Client: The target is a LON peptidase substrate-binding domain-containing protein from Alphaproteobacteria, possibly just one domain of it: MKKLPDIIPLFPLTGAILLPKGYLPLNIFEPRYIEMVEAAHDSDGIIGMIQPKGARISNTRDNNDLYGTAKRGRPIYKTGCAGLITKMETIGENQYLVILNGISRFEILEELPMVNSYREARVSNANFSEDGNEKPLTDKKLKERYLSSLKKYFNRFNMDINPSDFSDISDEEIINSMAMICPFDSAEKQLIIETSTLTDRAKLMIKIIDFNLLQHDIASEGNLH

My starting design is an 85-residue minibinder: EVISILLRIIPRFTSNNGEDPAEGLPNLTEEVEDLLQKLVKAVEEGDEEEVEKVLEAIEELSDSEKQLIISYLQFFLFFFIKKNN

Predicted complex (target, then binder):
Amino acid sequence: MKKLPDIIPLFPLTGAILLPKGYLPLNIFEPRYIEMVEAAHDSDGIIGMIQPKGARISNTRDNNDLYGTAKRGRPIYKTGCAGLITKMETIGENQYLVILNGISRFEILEELPMVNSYREARVSNANFSEDGNEKPLTDKKLKERYLSSLKKYFNRFNMDINPSDFSDISDEEIINSMAMICPFDSAEKQLIIETSTLTDRAKLMIKIIDFNLLQHDIASEGNLH
Amino acid sequence: EVISILLRIIPRFTSNNGEDPAEGLPNLTEEVEDLLQKLVKAVEEGDEEEVEKVLEAIEELSDSEKQLIISYLQFFLFFFIKKNN
Repeated sequence: MKKLPDIIPLFPLTGAILLPKGYLPLNIFEPRYIEMVEAAHDSDGIIGMIQPKGARISNTRDNNDLYGTAKRGRPIYKTGCAGLITKMETIGENQYLVILNGISRFEILEELPMVNSYREARVSNANFSEDGNEKPLTDKKLKERYLSSLKKYFNRFNMDINPSDFSDISDEEIINSMAMICPFDSAEKQLIIETSTLTDRAKLMIKIIDFNLLQHDIASEGNLH
Repeated sequence: EVISILLRIIPRFTSNNGEDPAEGLPNLTEEVEDLLQKLVKAVEEGDEEEVEKVLEAIEELSDSEKQLIISYLQFFLFFFIKKNN
């Protein structure tokens, strides 16, 4: 099991998830998040990626005080993924390119009072002990179906993926990276991150892909007139 | 470098607002395909000036269309890194 700090900073971001062995590039330009990544870089290098809940409520970008509105911002999901800063590079004026590598999923035990300009939480990864070391899929038919579904899915984007493109990549990295990359909506991505086993995430992704492809086919038939 | 350009492009669109796509998988329009082909060509050639021109046009697309382009670029980055490392 990967060891996480008891308390980690949170970076809320809708529609982008992190999963173990995945890589997530970020453009950090808001002063609060510049402070966050600088502090993490000087310490354990850990950032907790988390999604806000629900539909976007009318965002007033008010001048949050340290005690109030930022703490009472949009609610967040309980499950996220801890990322290790593997690259942090200044780009232009007061901006960072930050690359996160997914280490382990976590659950929020307690969100802490705001001391900094960004949110922090006490976390546990006890329910994700296999993250980063999940065993390969033993059901070879499931892996074949998974790759076939991905191939159909990306054919819509004029991308022809070959199974040989995955031959040197672990099943955990394939499934987790594709979950991050595929243009699933935020609720679908959240359901994937909350799905415990690699096998069940693969099955869930096949269902999501098949449903999305069916919806596309229905819309295309409607346009034939 | 292709990798360096991709690492700078991708987060430009993912950290902006994170809005959900309203209607699931977006349709691939001729406009989006053309912009994507121009972007990939400019990235592969290292033509950063052309990359910026294409990115400006992409910024005018819907969030669903941008998400599609970002997914393609992340896919391209994923395999480019794996083949070169």

Where does it sit?

Consultant: The binder's fourth helix lies along a hydrophobic patch that includes target F157, M159, I161, M178, I181 and P183. Its first helix covers target P25, and the following loop runs past target R156 and S186. All structures and binding changes here are computed, with a model's rating of each variant's interface standing in for measurement. Each round is compared with the reference, the best design so far.

Client: The first swap is P11F. Binder P11 rests against target P25, L26 and N27.

Consultant: The calculation strongly disfavors it. F11 keeps N27 and reaches target I91 and L97, but the pose shifts, and binder I10 loses target P25. The phenylalanine probably needs more room than this spot offers.

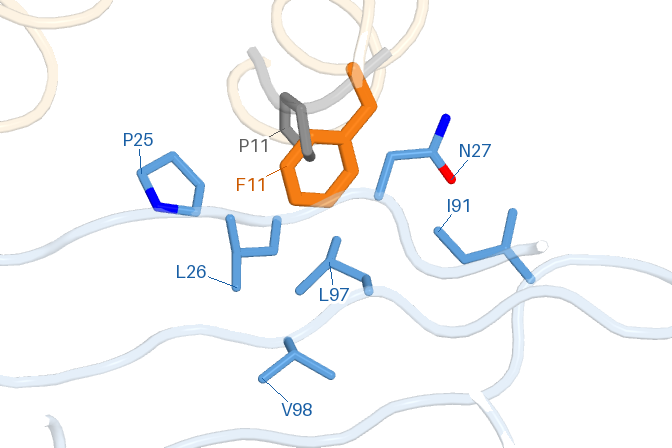
P11F beside target P25, L26, N27, I91 and L97, with the old side chain gray, the new one orange and target residues blue. In every panel, a dashed line is a polar contact in that particular model; the discussion ignores those that don't recur across predictions.

Client: What about L7F, G18R and E33H together? Binder L7 touches target P25 and I99, G18 grazes target T14, and E33 hydrogen-bonds to target N158.

Consultant: They are predicted to diminish binding sharply. None of the new residues holds a steady contact. Losing both a hydrophobic contact and a hydrogen bond may explain it, though I can't single out one swap.

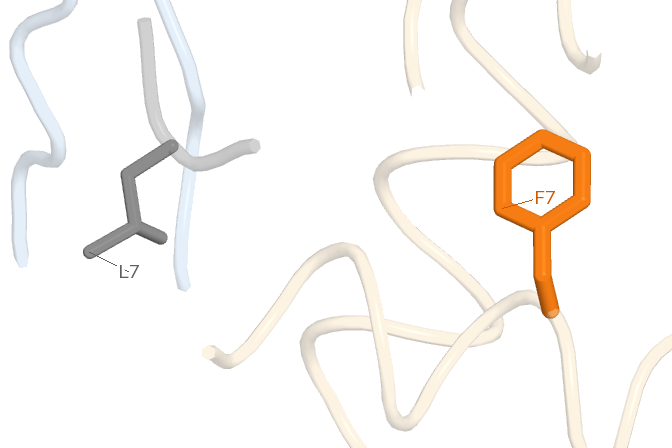
L7F, with the old binder laid onto the new pose and no target residue near enough to draw.

Client: And R12I? Binder R12 has no lasting contact with the target.

Consultant: That one is disfavored. I12 makes no lasting contact either, while binder I10 slips off target P25. The effect may be indirect, through the seating of the first helix.

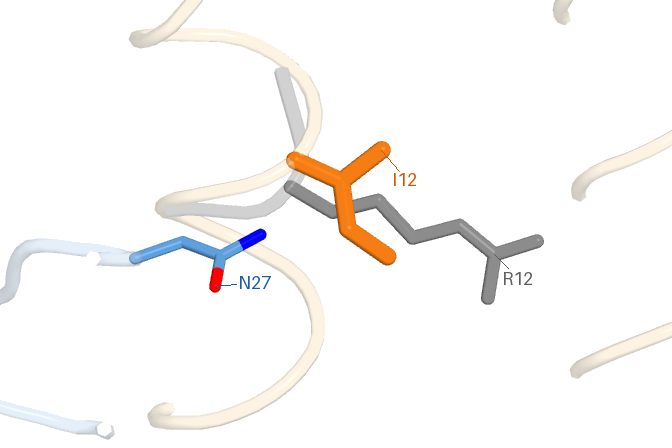
R12I near target N27.

Client: In the same helix, R8V replaces an arginine that only brushes target L97.

Consultant: Predicted binding diminishes. V8 doesn't engage the target, and binder D20 trades its hydrogen bonds to target S186 for a salt bridge with target R56. Those distant changes offer no clear explanation.

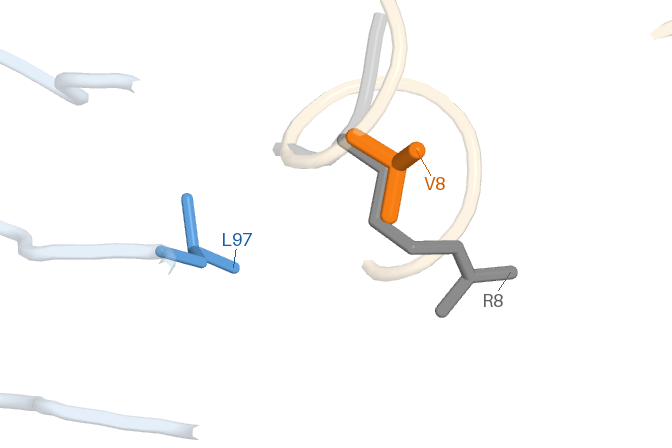
R8V near target L97.

Client: How does Q67F fare? Binder Q67, in the fourth helix, lies against target P183.

Consultant: The calculation is essentially indifferent, so the reference stays. F67 still covers P183. Binder G18 gains a backbone hydrogen bond to target R74, while binder L25 and P26 let go of target R156, and these changes may offset each other.

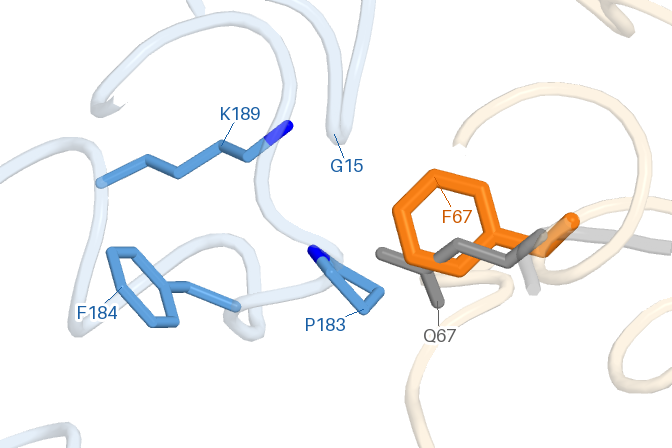
Q67F with target G15, P183, F184 and K189.

Client: Next come P26I, L28D and Q67N. The backbone of binder P26 hydrogen-bonds to target R156, L28 leans on target F157, and Q67 touches P183.

Consultant: This set is disfavored by the calculation. N67 keeps P183, but I26 only skims R156 and D28 loses F157. Aspartate is a poor substitute for leucine against an aromatic ring, which is a plausible cause, although the swaps can't be separated.

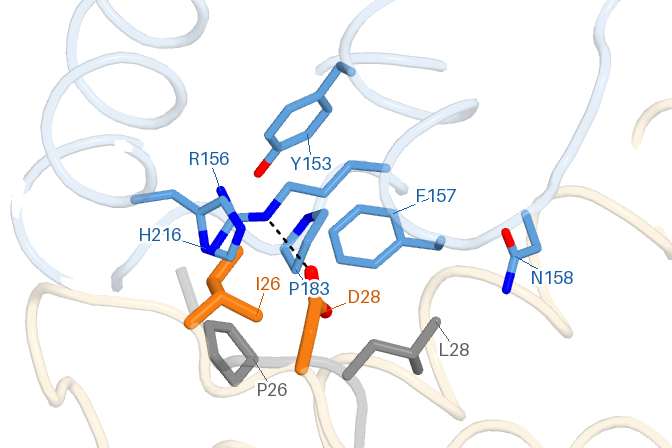
L28D and P26I with target Y153, R156, F157, N158, P183 and H216.

Client: What does L25K do? Binder L25 sits in the loop, against target Y153, R156, F157 and P183.

Consultant: It is predicted to boost binding and becomes the reference. K25 forms salt bridges with target D185 and E188 and hydrogen-bonds to target N212. The loop's other contacts change too: binder P26 meets F157, and binder D20 leaves S186 for target T14 and R74. A long, positive side chain seems to suit the acidic residues beside the hydrophobic patch.

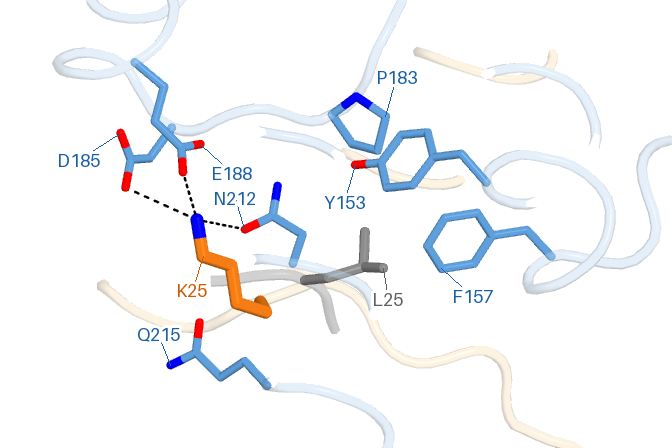
L25K with target Y153, F157, P183, D185, E188, N212 and Q215.

Client: On that reference, consider A22E, S71Q and L77H. Binder A22 and L77 have no steady partners. S71 touches target P183 and hydrogen-bonds to the backbone of target I181.

Consultant: The combination is heavily disfavored. The model can't place the binder reliably, so there are no new contacts to trust. Glutamine may be too long for the serine's close hydrogen bond, but that is only a suspicion.

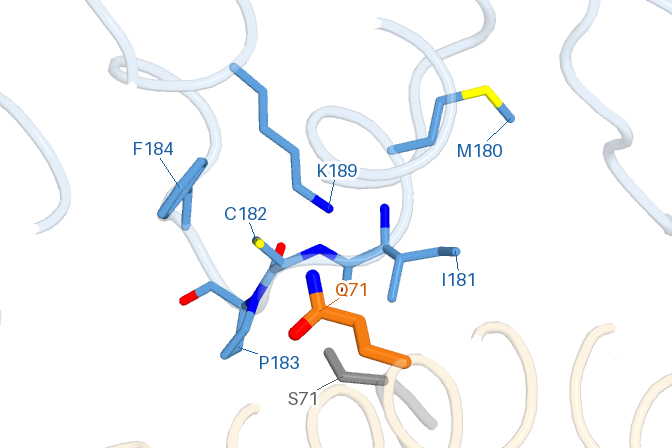
S71Q, laid onto the earlier design's pose, with target M180, I181, C182, P183, F184 and K189.

Client: And L7F, L28I and F78R? Binder L7 touches target P25, L28 meets target F157 and N158, and F78 nestles among target I169, E173, S177, M178 and I181.

Consultant: Predicted binding diminishes steeply, and again the pose is too uncertain to read. Putting a charge into the largely hydrophobic site of F78 could be costly, but L7F also appears in an earlier disfavored set, so the blame is unresolved.

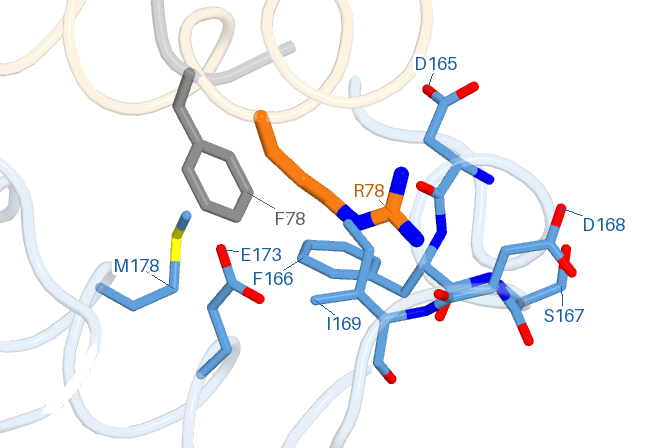
F78R, laid onto the earlier design's pose, with target D165, F166, S167, D168, I169, E173 and M178.

Client: Now T14Q, E23Y and F75L. Binder T14 lightly touches target L13 and P25, E23 has no steady contact, and F75, in this reference, touches target I161.

Consultant: The calculation favors them, and they join K25 in the new reference. Q14 lies against L13 and hydrogen-bonds to the backbone of P25. Binder Y23 grazes target G15, D185 and S186. L75 settles among target F154, M159, I161, M178 and I181, while K25 loses its bridge to D185. Glutamine's reach, leucine's fit and the removal of an acid near D185 could each contribute.

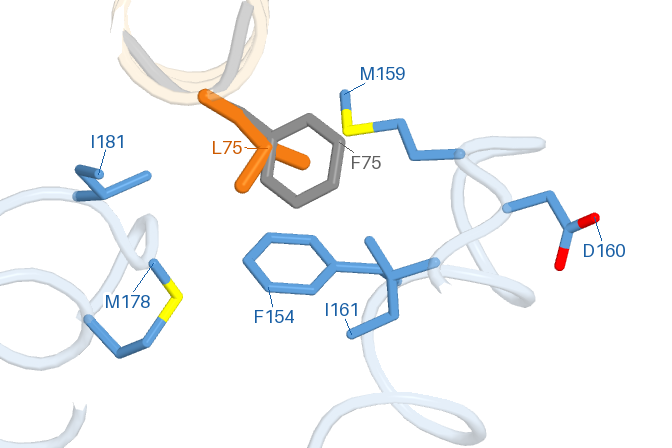
F75L with target F154, M159, D160, I161, M178 and I181.

Client: What about A22E alone? Binder A22 still has no steady partner.

Consultant: Predicted binding is about level, and the reference stands. E22 also stays clear of the target. That suggests it isn't the main trouble in the set with S71Q and L77H, although the background differs.

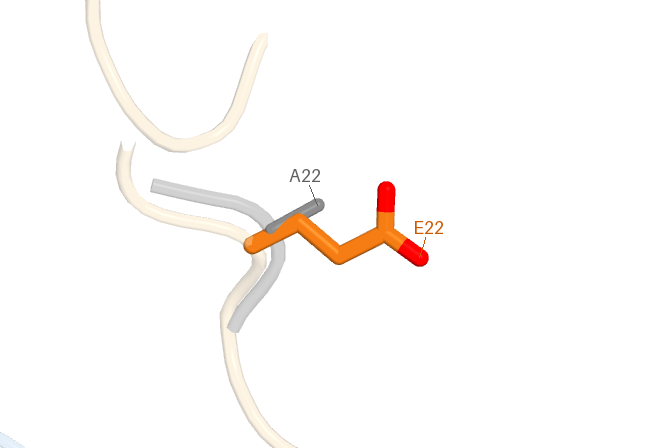
A22E, with no target residue near enough to draw.

Client: Then I10A, where binder I10 rests on target P25?

Consultant: It is predicted to diminish binding. A10 still touches P25, but a methyl group presumably buries less of the proline ring. A new contact between binder R8 and target I91 doesn't make up the difference.

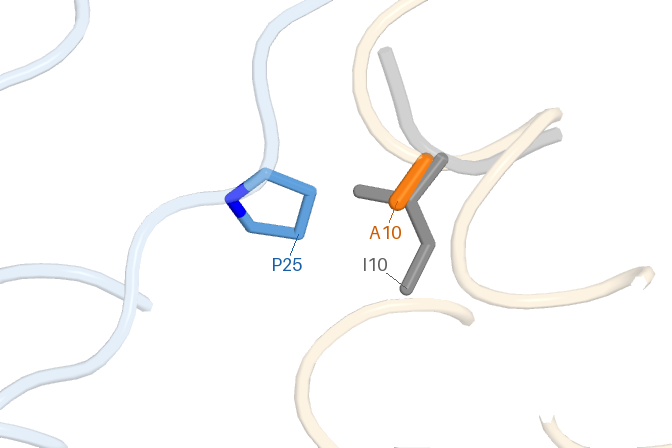
I10A beside target P25.

Client: Q74Y changes a binder glutamine that lies against target I181. What happens?

Consultant: It is neither favored nor disfavored, and isn't carried forward. Y74 hydrogen-bonds to the backbone of the target's own Y23 and touches that residue along with target P25, M180 and I181. Binder L75 loses target M159, though. A broader footprint need not improve the prediction.

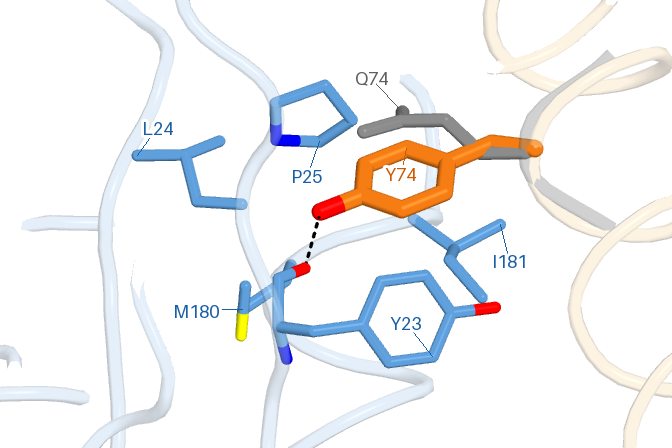
Q74Y with target Y23, L24, P25, M180 and I181.

Client: And N27D? Binder N27 has no lasting contact in this reference.

Consultant: The prediction hardly moves, so N27 stays. D27 makes only glancing contact with target F157 and H216, probably too little to matter.

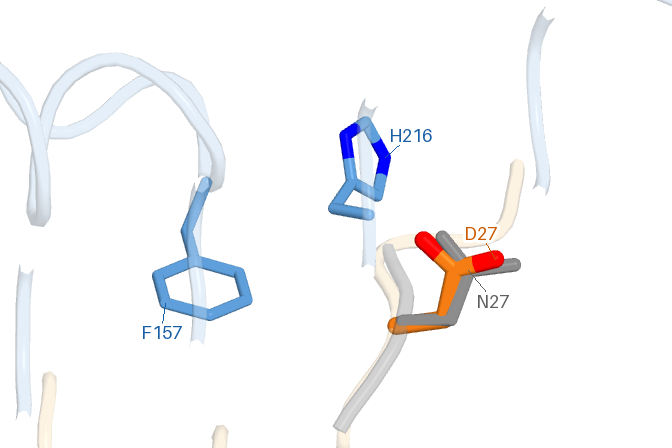
N27D near target F157 and H216.

Client: How about L77E? Binder L77 doesn't steadily touch the target either.

Consultant: The calculation disfavors it. E77 comes up against target Y23, where a carboxylate may shed water without gaining a charged partner. The contacts alone don't settle the reason.

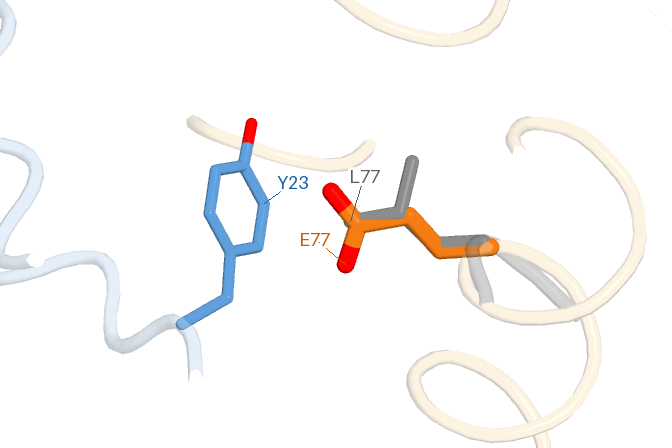
L77E beside target Y23.

Client: Take N17P, S71Q and L75F. Binder N17 has no steady partner, S71 holds the I181 backbone and touches P183, and L75 sits among target F154, M159, I161, M178 and I181.

Consultant: Together they are predicted to diminish binding greatly. P17 reaches target F11, L13 and Y33, but Q71 loses the hydrogen bond, and F75 retains only M159 and I161. Larger side chains may unseat the fourth helix. Both sets containing S71Q fare badly, though neither isolates it.

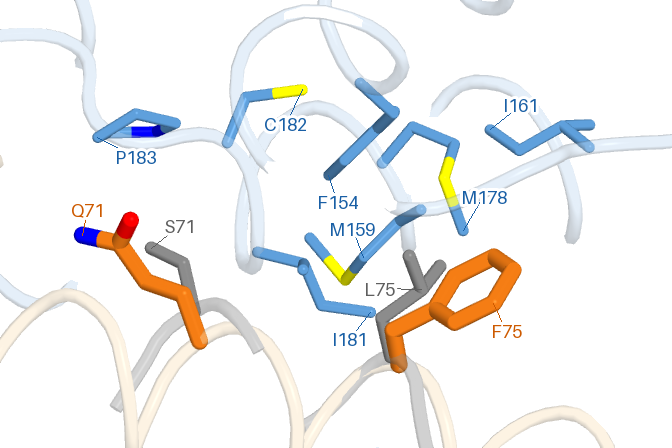
L75F and S71Q with target F154, M159, I161, M178, I181, C182 and P183.

Client: Which design comes out best overall?

Consultant: The one carrying T14Q, E23Y, L25K and F75L. It has a confidently modelled interface and is strongly favored over the start: EVISILLRIIPRFQSNNGEDPAYGKPNLTEEVEDLLQKLVKAVEEGDEEEVEKVLEAIEELSDSEKQLIISYLQLFLFFFIKKNN

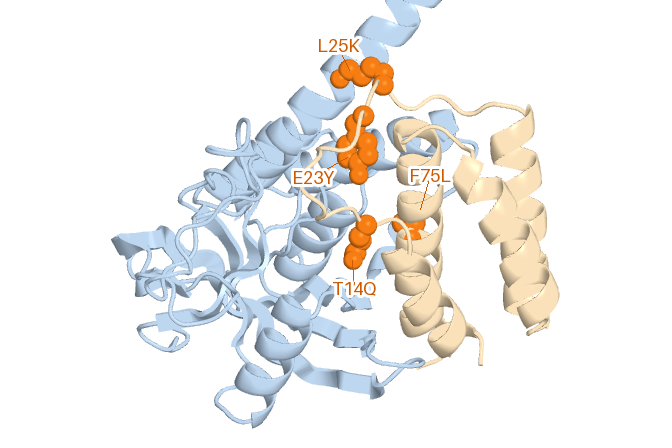
The final complex, with the target pale blue, the binder pale orange and side chains that differ from the start as orange spheres.

Client: So what does this target want from a binder?

Consultant: The predictions favor a hydrophobic fourth helix, with binder L68, Y72, L75, F78 and F79 covering the patch from target F154 to I181. Polar residues border it: binder S71 bonds to the I181 backbone, and K82 pairs with target E173. Around target P25, the favored design keeps binder L7, a full-sized I10 and a compact P11, with Q14 bonding to the backbone. The loop does best with lysine at 25, reaching target E188 and N212, while binder P26 and L28 cover target F157.

The calculations argue against a bulky ring at binder position 11, trimming 10 to alanine, glutamate at 77, and replacing R8 with valine or R12 with isoleucine, despite how little those arginines touch. Lengthening S71 or putting a charge at 28 or 78 also looks risky, though that evidence comes only from combined swaps. Positions 22, 27, 67 and 74 tolerate the single swaps tried, with no predicted gain.